# Substitutions in a minibinder against a KTSC domain-containing protein

The target is a bacterial KTSC domain-containing protein.

Target sequence: MHKYSTDGHLAGVSAYKIDGHSITVLFNEGWVYLYDEEKPGLHHVRKMQELAKQGSGLSTYISRYVRENYHRKWRQKSGQTTQYRPL

Starting binder sequence: MSYPERFEFFADVAIEAPAKNLRNIERFGRSILEDVMELSPKRKRRVISDLKNLIKKYRRKLRRTKSPRKRRRIRRVIRTLKSYIRRLKQ

Structure prediction before any mutation:
């Protein structure tokens, strides 16, 4: 089963919010990921919080070390056309 | 994530993010509104109540905030949330 459309963390980061033991990330295209002490674990969350505050490296860290190990994700729809055409 | 959690996340990031990110953040906020507009009247009334509570939260934050730039962002968020309530009331 292929789930390419569920890999929102591969898009760029638009914003983040840091809370005690968690970080919530808004990726482009309306993807929102919650990372917490359960997934990917507090060590990763602390590092992600540090990188987010520094203003660089968060996206790279997620793509290399965290990938799909999130606690929750959802996609907020956009007003974009969803109709596809072959090349 | 519940609708009040989504609106709160929108507001919090709109206050703190660099200006270059505001277009995407505001698009995110509008898309939440569009989802809520499709809900039953009972569910819309609940969301309106939650938005009013969020506005109260950000009014308190405004009173405690000294930075002029951050104060402008908080006021912008409050205006946006009020406009969402207006649209939901029809």
């Amino acid at each position: 089963m292929h789930k390419y459309s569920t890999d929102g963390h591969l898009a760029g980061v638009s914003a983040y919010k840091i809370d005690g033991h968690s970080i919530t990330v808004l990726f482009n295209e309306g993807w929102v990921y919650l990372y917490d002490e359960e997934k990917p674990g507090l060590h990763h969350v602390r590092k992600m919080q540090e990188l987010a505050k520094q203003g660089s490296g968060l996206s790279t860290y997620i793509s290399r070390y965290v990938r799909e190990n999130y606690h929750r994700k959802w996609r907020q729809k956009s007003g974009q056309t969803t109709q596809y055409r072959p090349l | 994530m519940s609708y009040p959690e989504r609106f709160e996340f929108f507001a919090d990031v709109a206050i703190e993010a660099p200006a270059k990110n505001l277009r995407n953040i505001e698009r995110f906020g509008r898309s939440i509104l569009e989802d809520v507009m499709e809900l039953s009247p009972k569910r819309k009334r609940r969301v309106i109540s939650d938005l009013k509570n969020l506005i109260k939260k950000y009014r308190r934050k405004l009173r405690r905030t000294k930075s002029p730039r951050k104060r402008r962002r908080i006021r912008r968020v409050i205006r946006t949330l009020k406009s969402y309530i207006r649209r939901l009331k029809q």

Every structure and outcome here reflects a computed prediction of the interface, not a laboratory measurement.

## Design 1

Q: What do F9I and D12N, both in helix 1, do to the starting binder?

A: Computed binding goes down sharply. In the parent, the best design so far, F9 rests against target K17, T24, L26 and V32, while D12 forms a salt bridge with target K17. The variant has no reliable placement. Losing the ring, the negative charge or both could be responsible.

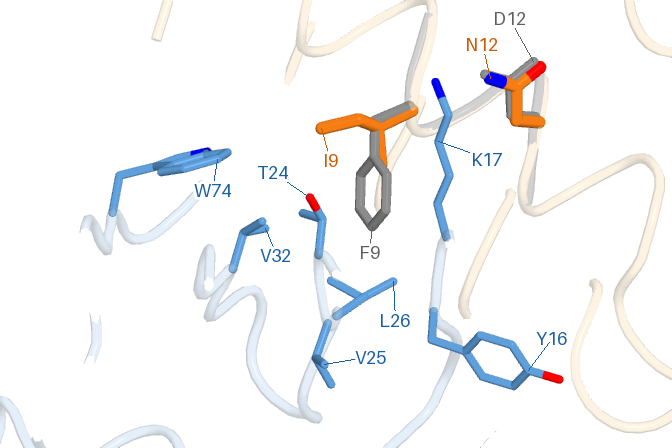
F9I and D12N are overlaid on the parent's pose near target K17, T24, L26 and V32, with old side chains gray, new ones orange and target residues blue. Here and below, any dashes link polar atoms that lie close in one sampled model; only those that persist from model to model count as bonds in the text.

## Design 2

Q: How does the binder fare with V13I in helix 1 and P18S in the following loop?

A: It is predicted to bind more tightly, and both substitutions carry forward. Binder V13 touches target A15, and in a shifted pose I13 also reaches target L26. Position 18 makes no lasting contact either way. The larger hydrophobic side chain plausibly fills space better, but a more flexible loop could also contribute.

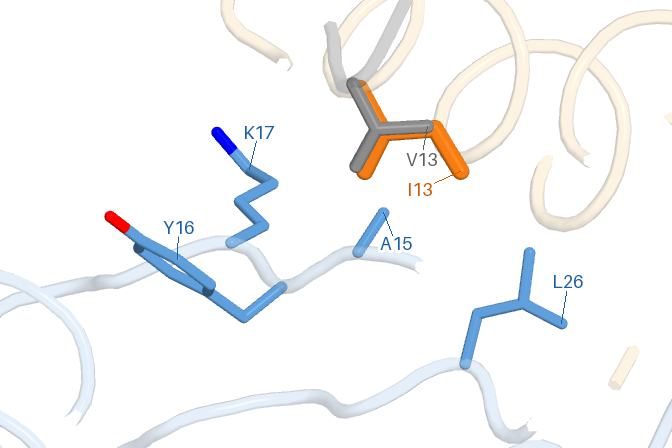
V13I is shown with target A15, Y16, K17 and L26.

## Design 3

Q: What follows from R6Y in helix 1 with I25V, F28L and S31N in helix 2?

A: Predicted binding is far weaker, so the parent stays. There, binder R6 and the backbone of S31 hydrogen-bond to target Q76. Binder I25 meets target A15, and F28 lies against target L26, V32 and Q76. Shrinking both hydrophobic residues may loosen the packing, but the variant's position is uncertain and no substitution can be singled out.

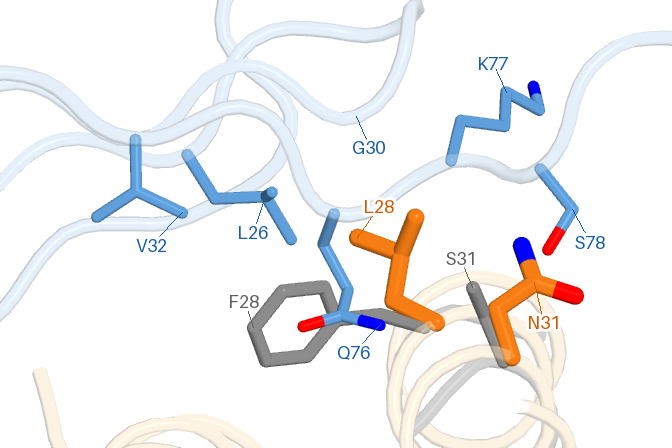
F28L and S31N are overlaid on the parent's pose near target L26, V32 and Q76.

## Design 4

Q: What is the effect of K20R, early in helix 2?

A: Computed binding stays about the same, and the parent is kept. Although the pose shifts, neither side chain engages the target consistently. Exchanging one positive residue for another seems to matter little here.

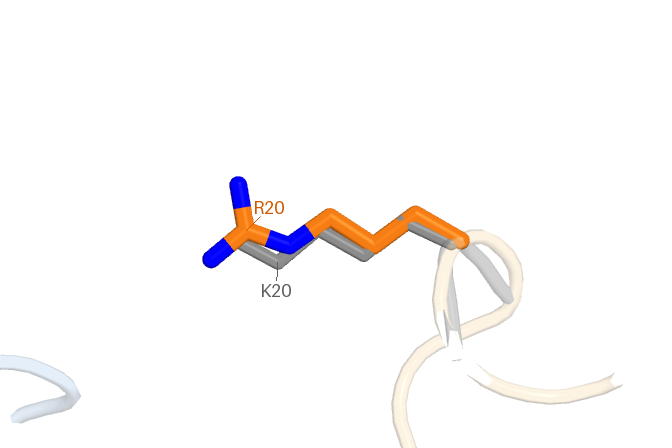
K20R is shown with no target residue near enough to draw.

## Design 5

Q: What happens when I13A in helix 1 accompanies I25L in helix 2?

A: The design is predicted to bind much more weakly and is dropped. Both parent isoleucines contact target A15, and I13 extends to target L26. Alanine shortens that reach, while leucine branches differently. Either could spoil the fit, though there is no dependable pose to inspect.

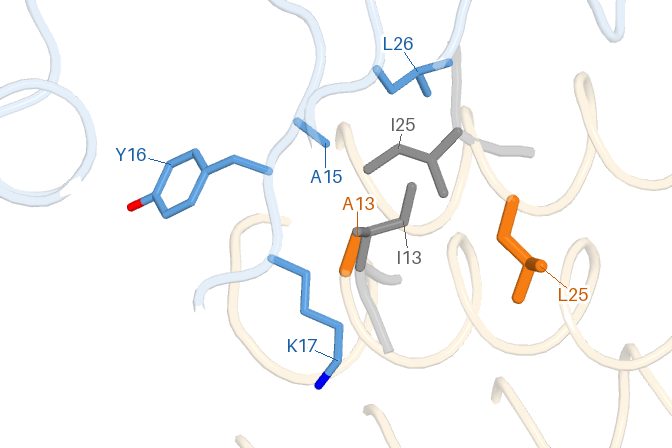
I13A and I25L are overlaid on the parent's pose beside target A15 and L26.

## Design 6

Q: How does S31V in helix 2 compare with the parent?

A: Computed binding falls steeply, so serine stays. Binder S31 sits against target Q76 and hydrogen-bonds to it through the backbone, whereas the variant cannot be placed with confidence. Valine has the same backbone groups, so its branched bulk or its poor suitability for helices is a likelier cause.

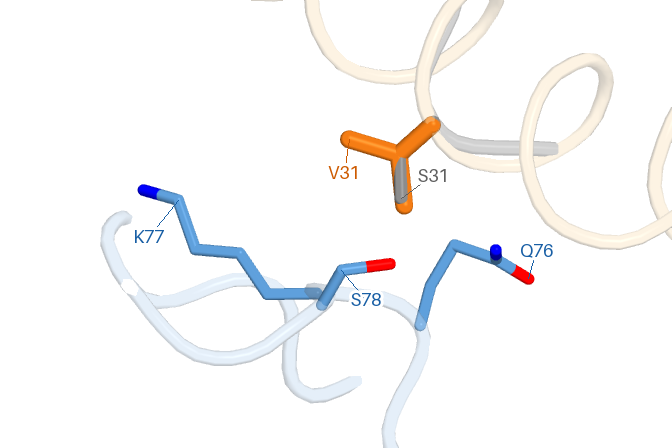
S31V is overlaid on the parent's pose near target Q76, K77 and S78.

## Design 7

Q: What comes of A17D, in the loop after helix 1, together with F28Y in helix 2?

A: Modelled binding is far weaker, and neither is kept. Binder A17 has no regular target partner, while F28 covers target L26, V32 and Q76. No clear pose emerges for the variant. A hydroxyl may be costly to bury on this largely hydrophobic patch, but the new loop charge could also be at fault.

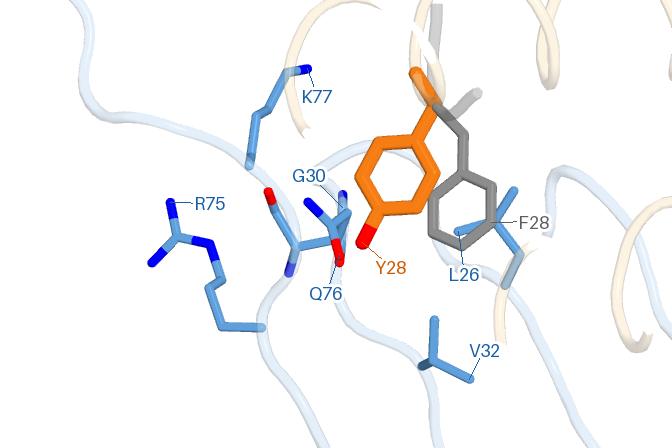
F28Y is overlaid on the parent's pose among target L26, G30, V32 and Q76.

## Design 8

Q: What does F9Y in helix 1 do by itself?

A: It sharply lowers computed binding and is discarded. Binder F9 lies across the target's strands at K17, T24, L26 and V32. Tyrosine adds only a hydroxyl, yet the binder's placement becomes unreliable. The site may lack room or a hydrogen-bond partner for that group.

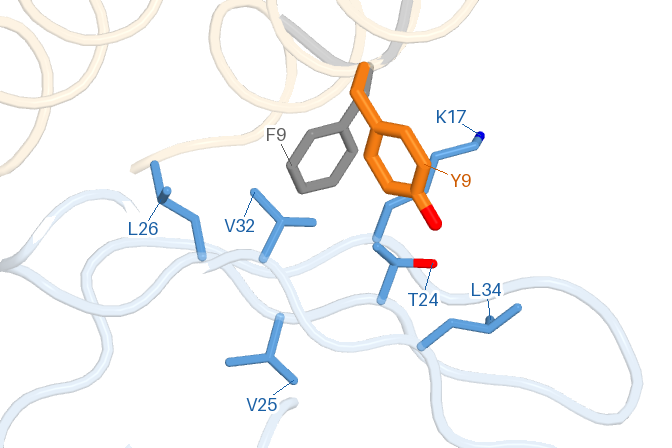
F9Y is overlaid on the parent's pose beside target K17, T24, L26 and V32.

## Design 9

Q: What is the result of F9W at the same position?

A: This design is also predicted to bind far more weakly, leaving the parent in place. Tryptophan yields no trustworthy pose on the strands that binder F9 covers. Its larger ring system may not fit, which suggests that being aromatic is not enough here.

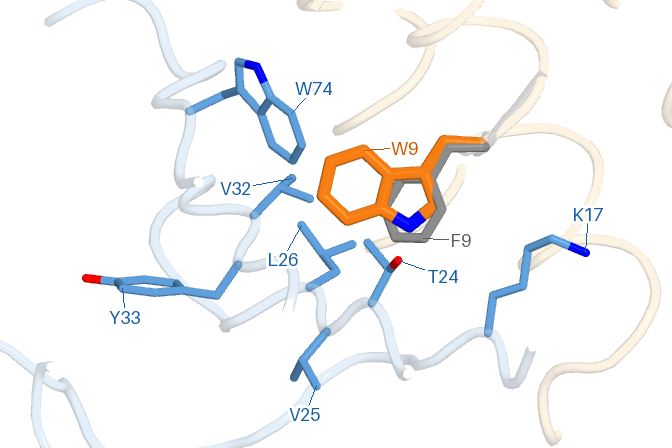
F9W is overlaid on the parent's pose near target K17, T24, L26, V32 and W74.

## Design 10

Q: How does the binder respond to N21R in helix 2?

A: Computed binding drops a long way, and asparagine is retained. Binder N21 nestles against target S14 and hydrogen-bonds to its backbone. The variant's contacts are uncertain, but long, charged arginine is probably a poor replacement in a close interaction made by a short amide.

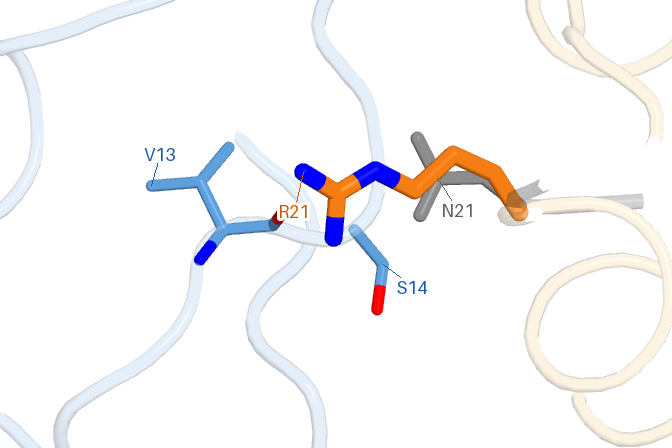
N21R is overlaid on the parent's pose next to target V13 and S14.

## Design 11

Q: What happens with M1K at the N-terminus plus I25Y, I32H and D35Q in helix 2?

A: Much weaker binding is predicted, and the set is dropped. In the parent, M1 touches target W74 and I25 touches target A15. Binder I32 leans on target Q76, to which D35 hydrogen-bonds. The variant has no settled pose. Adding charge or polarity at hydrophobic positions could explain this, although the individual effects are unknown.

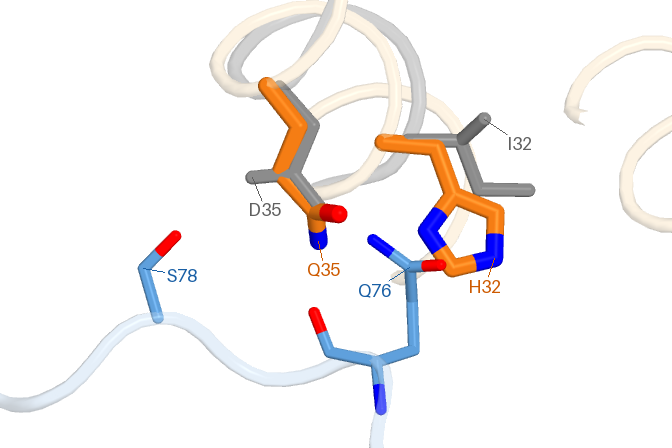
D35Q and I32H are overlaid on the parent's pose near target Q76 and S78.

## Design 12

Q: What happens with R6L in helix 1, K20R and D35S in helix 2, and K56R in helix 3?

A: Computed binding goes up, and this design becomes the parent. Binder R6 and D35 give up their hydrogen bonds to target Q76. Instead, L6 packs against target W74, and S35 grazes target W74 and K77. Binder R20 brushes target T6, while position 56 still makes no lasting contact. The pose shifts, and binder M1 gains contact with target V32, as does F9 with target V25.

Leucine against a tryptophan ring is a plausible source of the gain, especially as K20R alone changes little. Still, no design isolates R6L, so the credit belongs to the set.

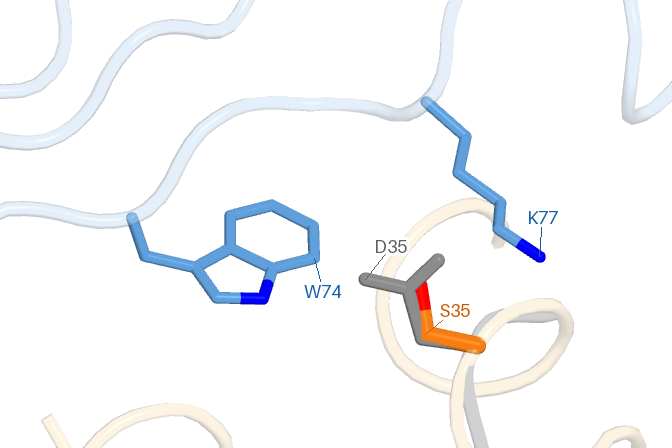
D35S is shown near target W74 and K77, with the old binder overlaid on the new pose.

## Design 13

Q: How do M1F at the N-terminus and F28W in helix 2 affect the new parent?

A: The design is predicted to bind more weakly and is not kept. Binder F1 retains methionine's contacts with target T24, V32 and R72 and adds L34, K73 and W74. Binder W28 retains those with target L26, V32 and W74, and also touches target G30 and hydrogen-bonds to its backbone.

However, the pose shifts, and binder F9, I13 and N21 lose their packing against target V25, L26 and S14, respectively. The larger side chains may gain local contact at the expense of the fit elsewhere.

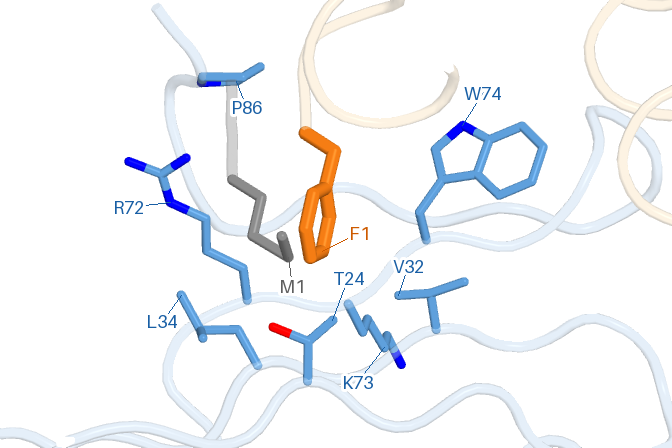
M1F is shown with target T24, V32, L34, R72, K73 and W74.

## Design 14

Q: What does I13P in helix 1 do?

A: Computed binding plunges, so isoleucine stays. Binder I13 contacts target A15 and L26, while the variant has no credible placement. Proline lacks the backbone NH used in helical hydrogen bonds, so it may distort the helix as well as remove packing.

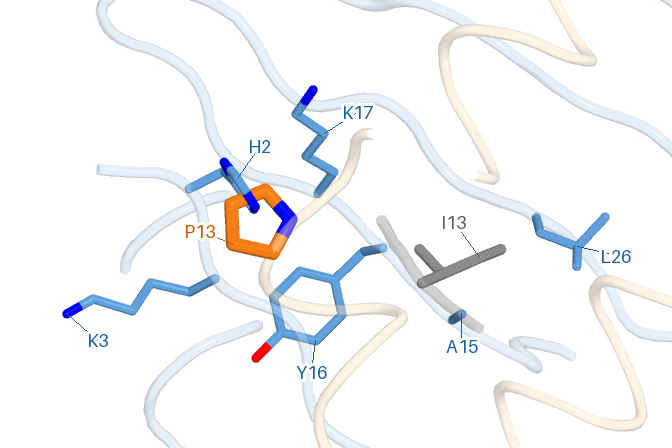
I13P is overlaid on the parent's pose near target A15, Y16, K17 and L26.

## Design 15

Q: How does S31A in helix 2 fare?

A: Tighter binding is predicted, and S31A carries forward. In this parent, S31 touches target Q76 without the earlier backbone hydrogen bond, and A31 keeps that contact. The contacts therefore do not explain the gain. Alanine is small and favors helices, which could distinguish it from the valine and asparagine tried in an earlier parent.

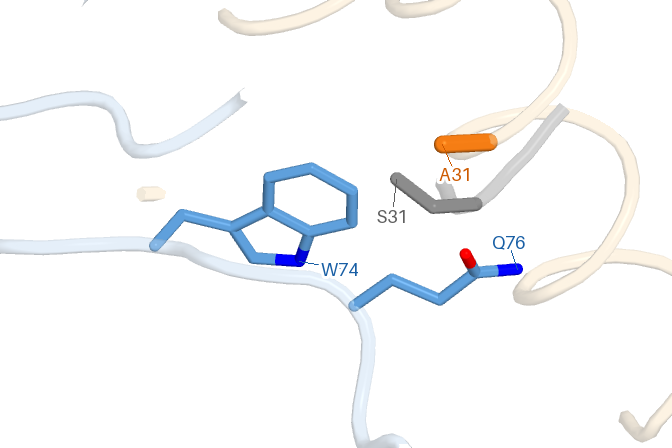
S31A is shown beside target W74 and Q76.

## Design 16

Q: What is the effect of M1Q at the N-terminus?

A: Computed binding goes down greatly, and methionine stays. Binder M1 lies against target V32 and R72, whereas Q1 only skims target W74. Elsewhere, binder E38 gains a salt bridge with target K77, and binder E34 loses its hydrogen bond to target Q76. Glutamine is similar to methionine in length, but its polar amide seems unable to supply the same packing.

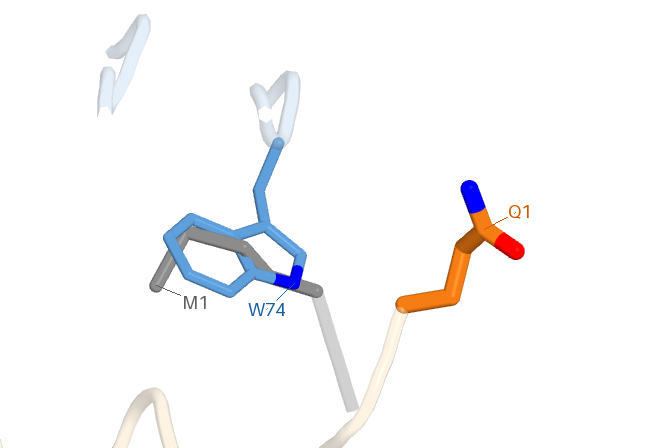
M1Q is shown near target W74, with the old binder overlaid on the new pose.

## Design 17

Q: What results from M1E at the N-terminus, L6M and F9K in helix 1, and E38Q in helix 2?

A: The design is predicted to bind far more weakly, and the parent stands. There, M1 meets target V32 and R72, L6 meets target W74, and F9 spans target K17, T24, V25, L26 and V32. Binder E38 has no consistent partner. The variant cannot be positioned reliably. Charges at positions 1 and 9 probably disrupt packing, though their effects cannot be separated from the rest.

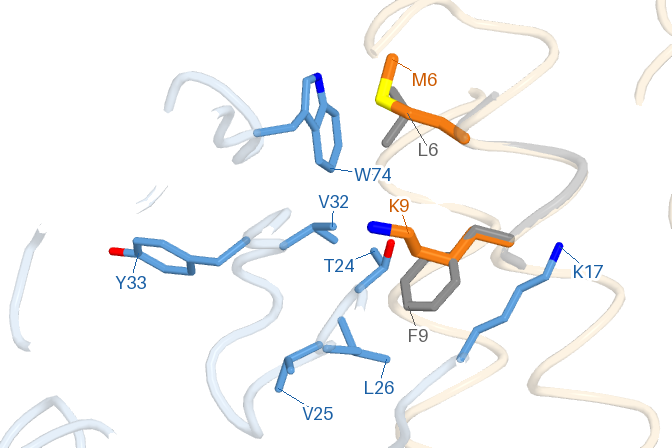
F9K and L6M are overlaid on the parent's pose near target K17, L26, V32 and W74.

## What the predictions favor

The best overall is design 15, which carries R6L, V13I, P18S, K20R, S31A, D35S and K56R. It is predicted to bind far more tightly than the start, with a confidently modelled interface.

Final binder sequence: MSYPELFEFFADIAIEASARNLRNIERFGRAILESVMELSPKRKRRVISDLKNLIRKYRRKLRRTKSPRKRRRIRRVIRTLKSYIRRLKQ

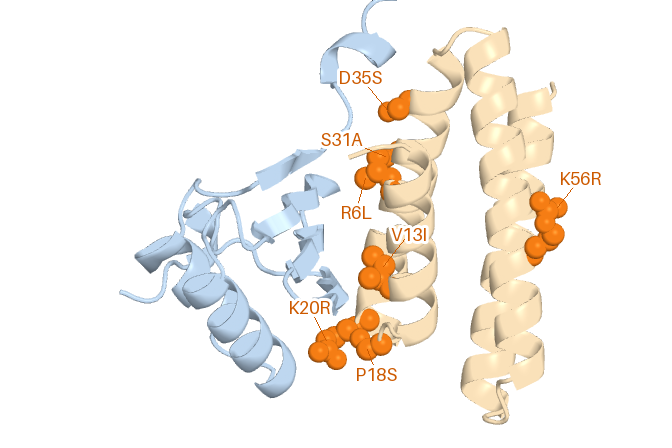
The whole final complex shows the target in pale blue and the binder in pale orange, with side chains that differ from the start as orange spheres.

The predictions favor a hydrophobic face on helices 1 and 2, laid across the target's strands. At its center, binder F9 and F28 share target L26 and V32. On one side, binder I13 and I25 cover target A15. On the other, binder L6 and I32 join F28 against target W74, and binder M1 reaches target V32 and R72. Position 31 does best with a small alanine beside target Q76.

Polar side chains complete the modelled interface. Binder E5 and D12 form salt bridges with target R72 and K17, respectively. Binder N21 and N24 hydrogen-bond to target S14, and binder E34 to target Q76. Of these, only N21 is tested alone.

The clearest things to avoid in the binder are tyrosine or tryptophan at 9, glutamine at 1, proline at 13, arginine at 21 and valine at 31. The case for keeping D12, I25, F28 and I32 is less direct, because they change only in combinations. Overall, the predictions favor nonpolar side chains sized to fit this surface over larger ones that add contacts in one place and lose them in another.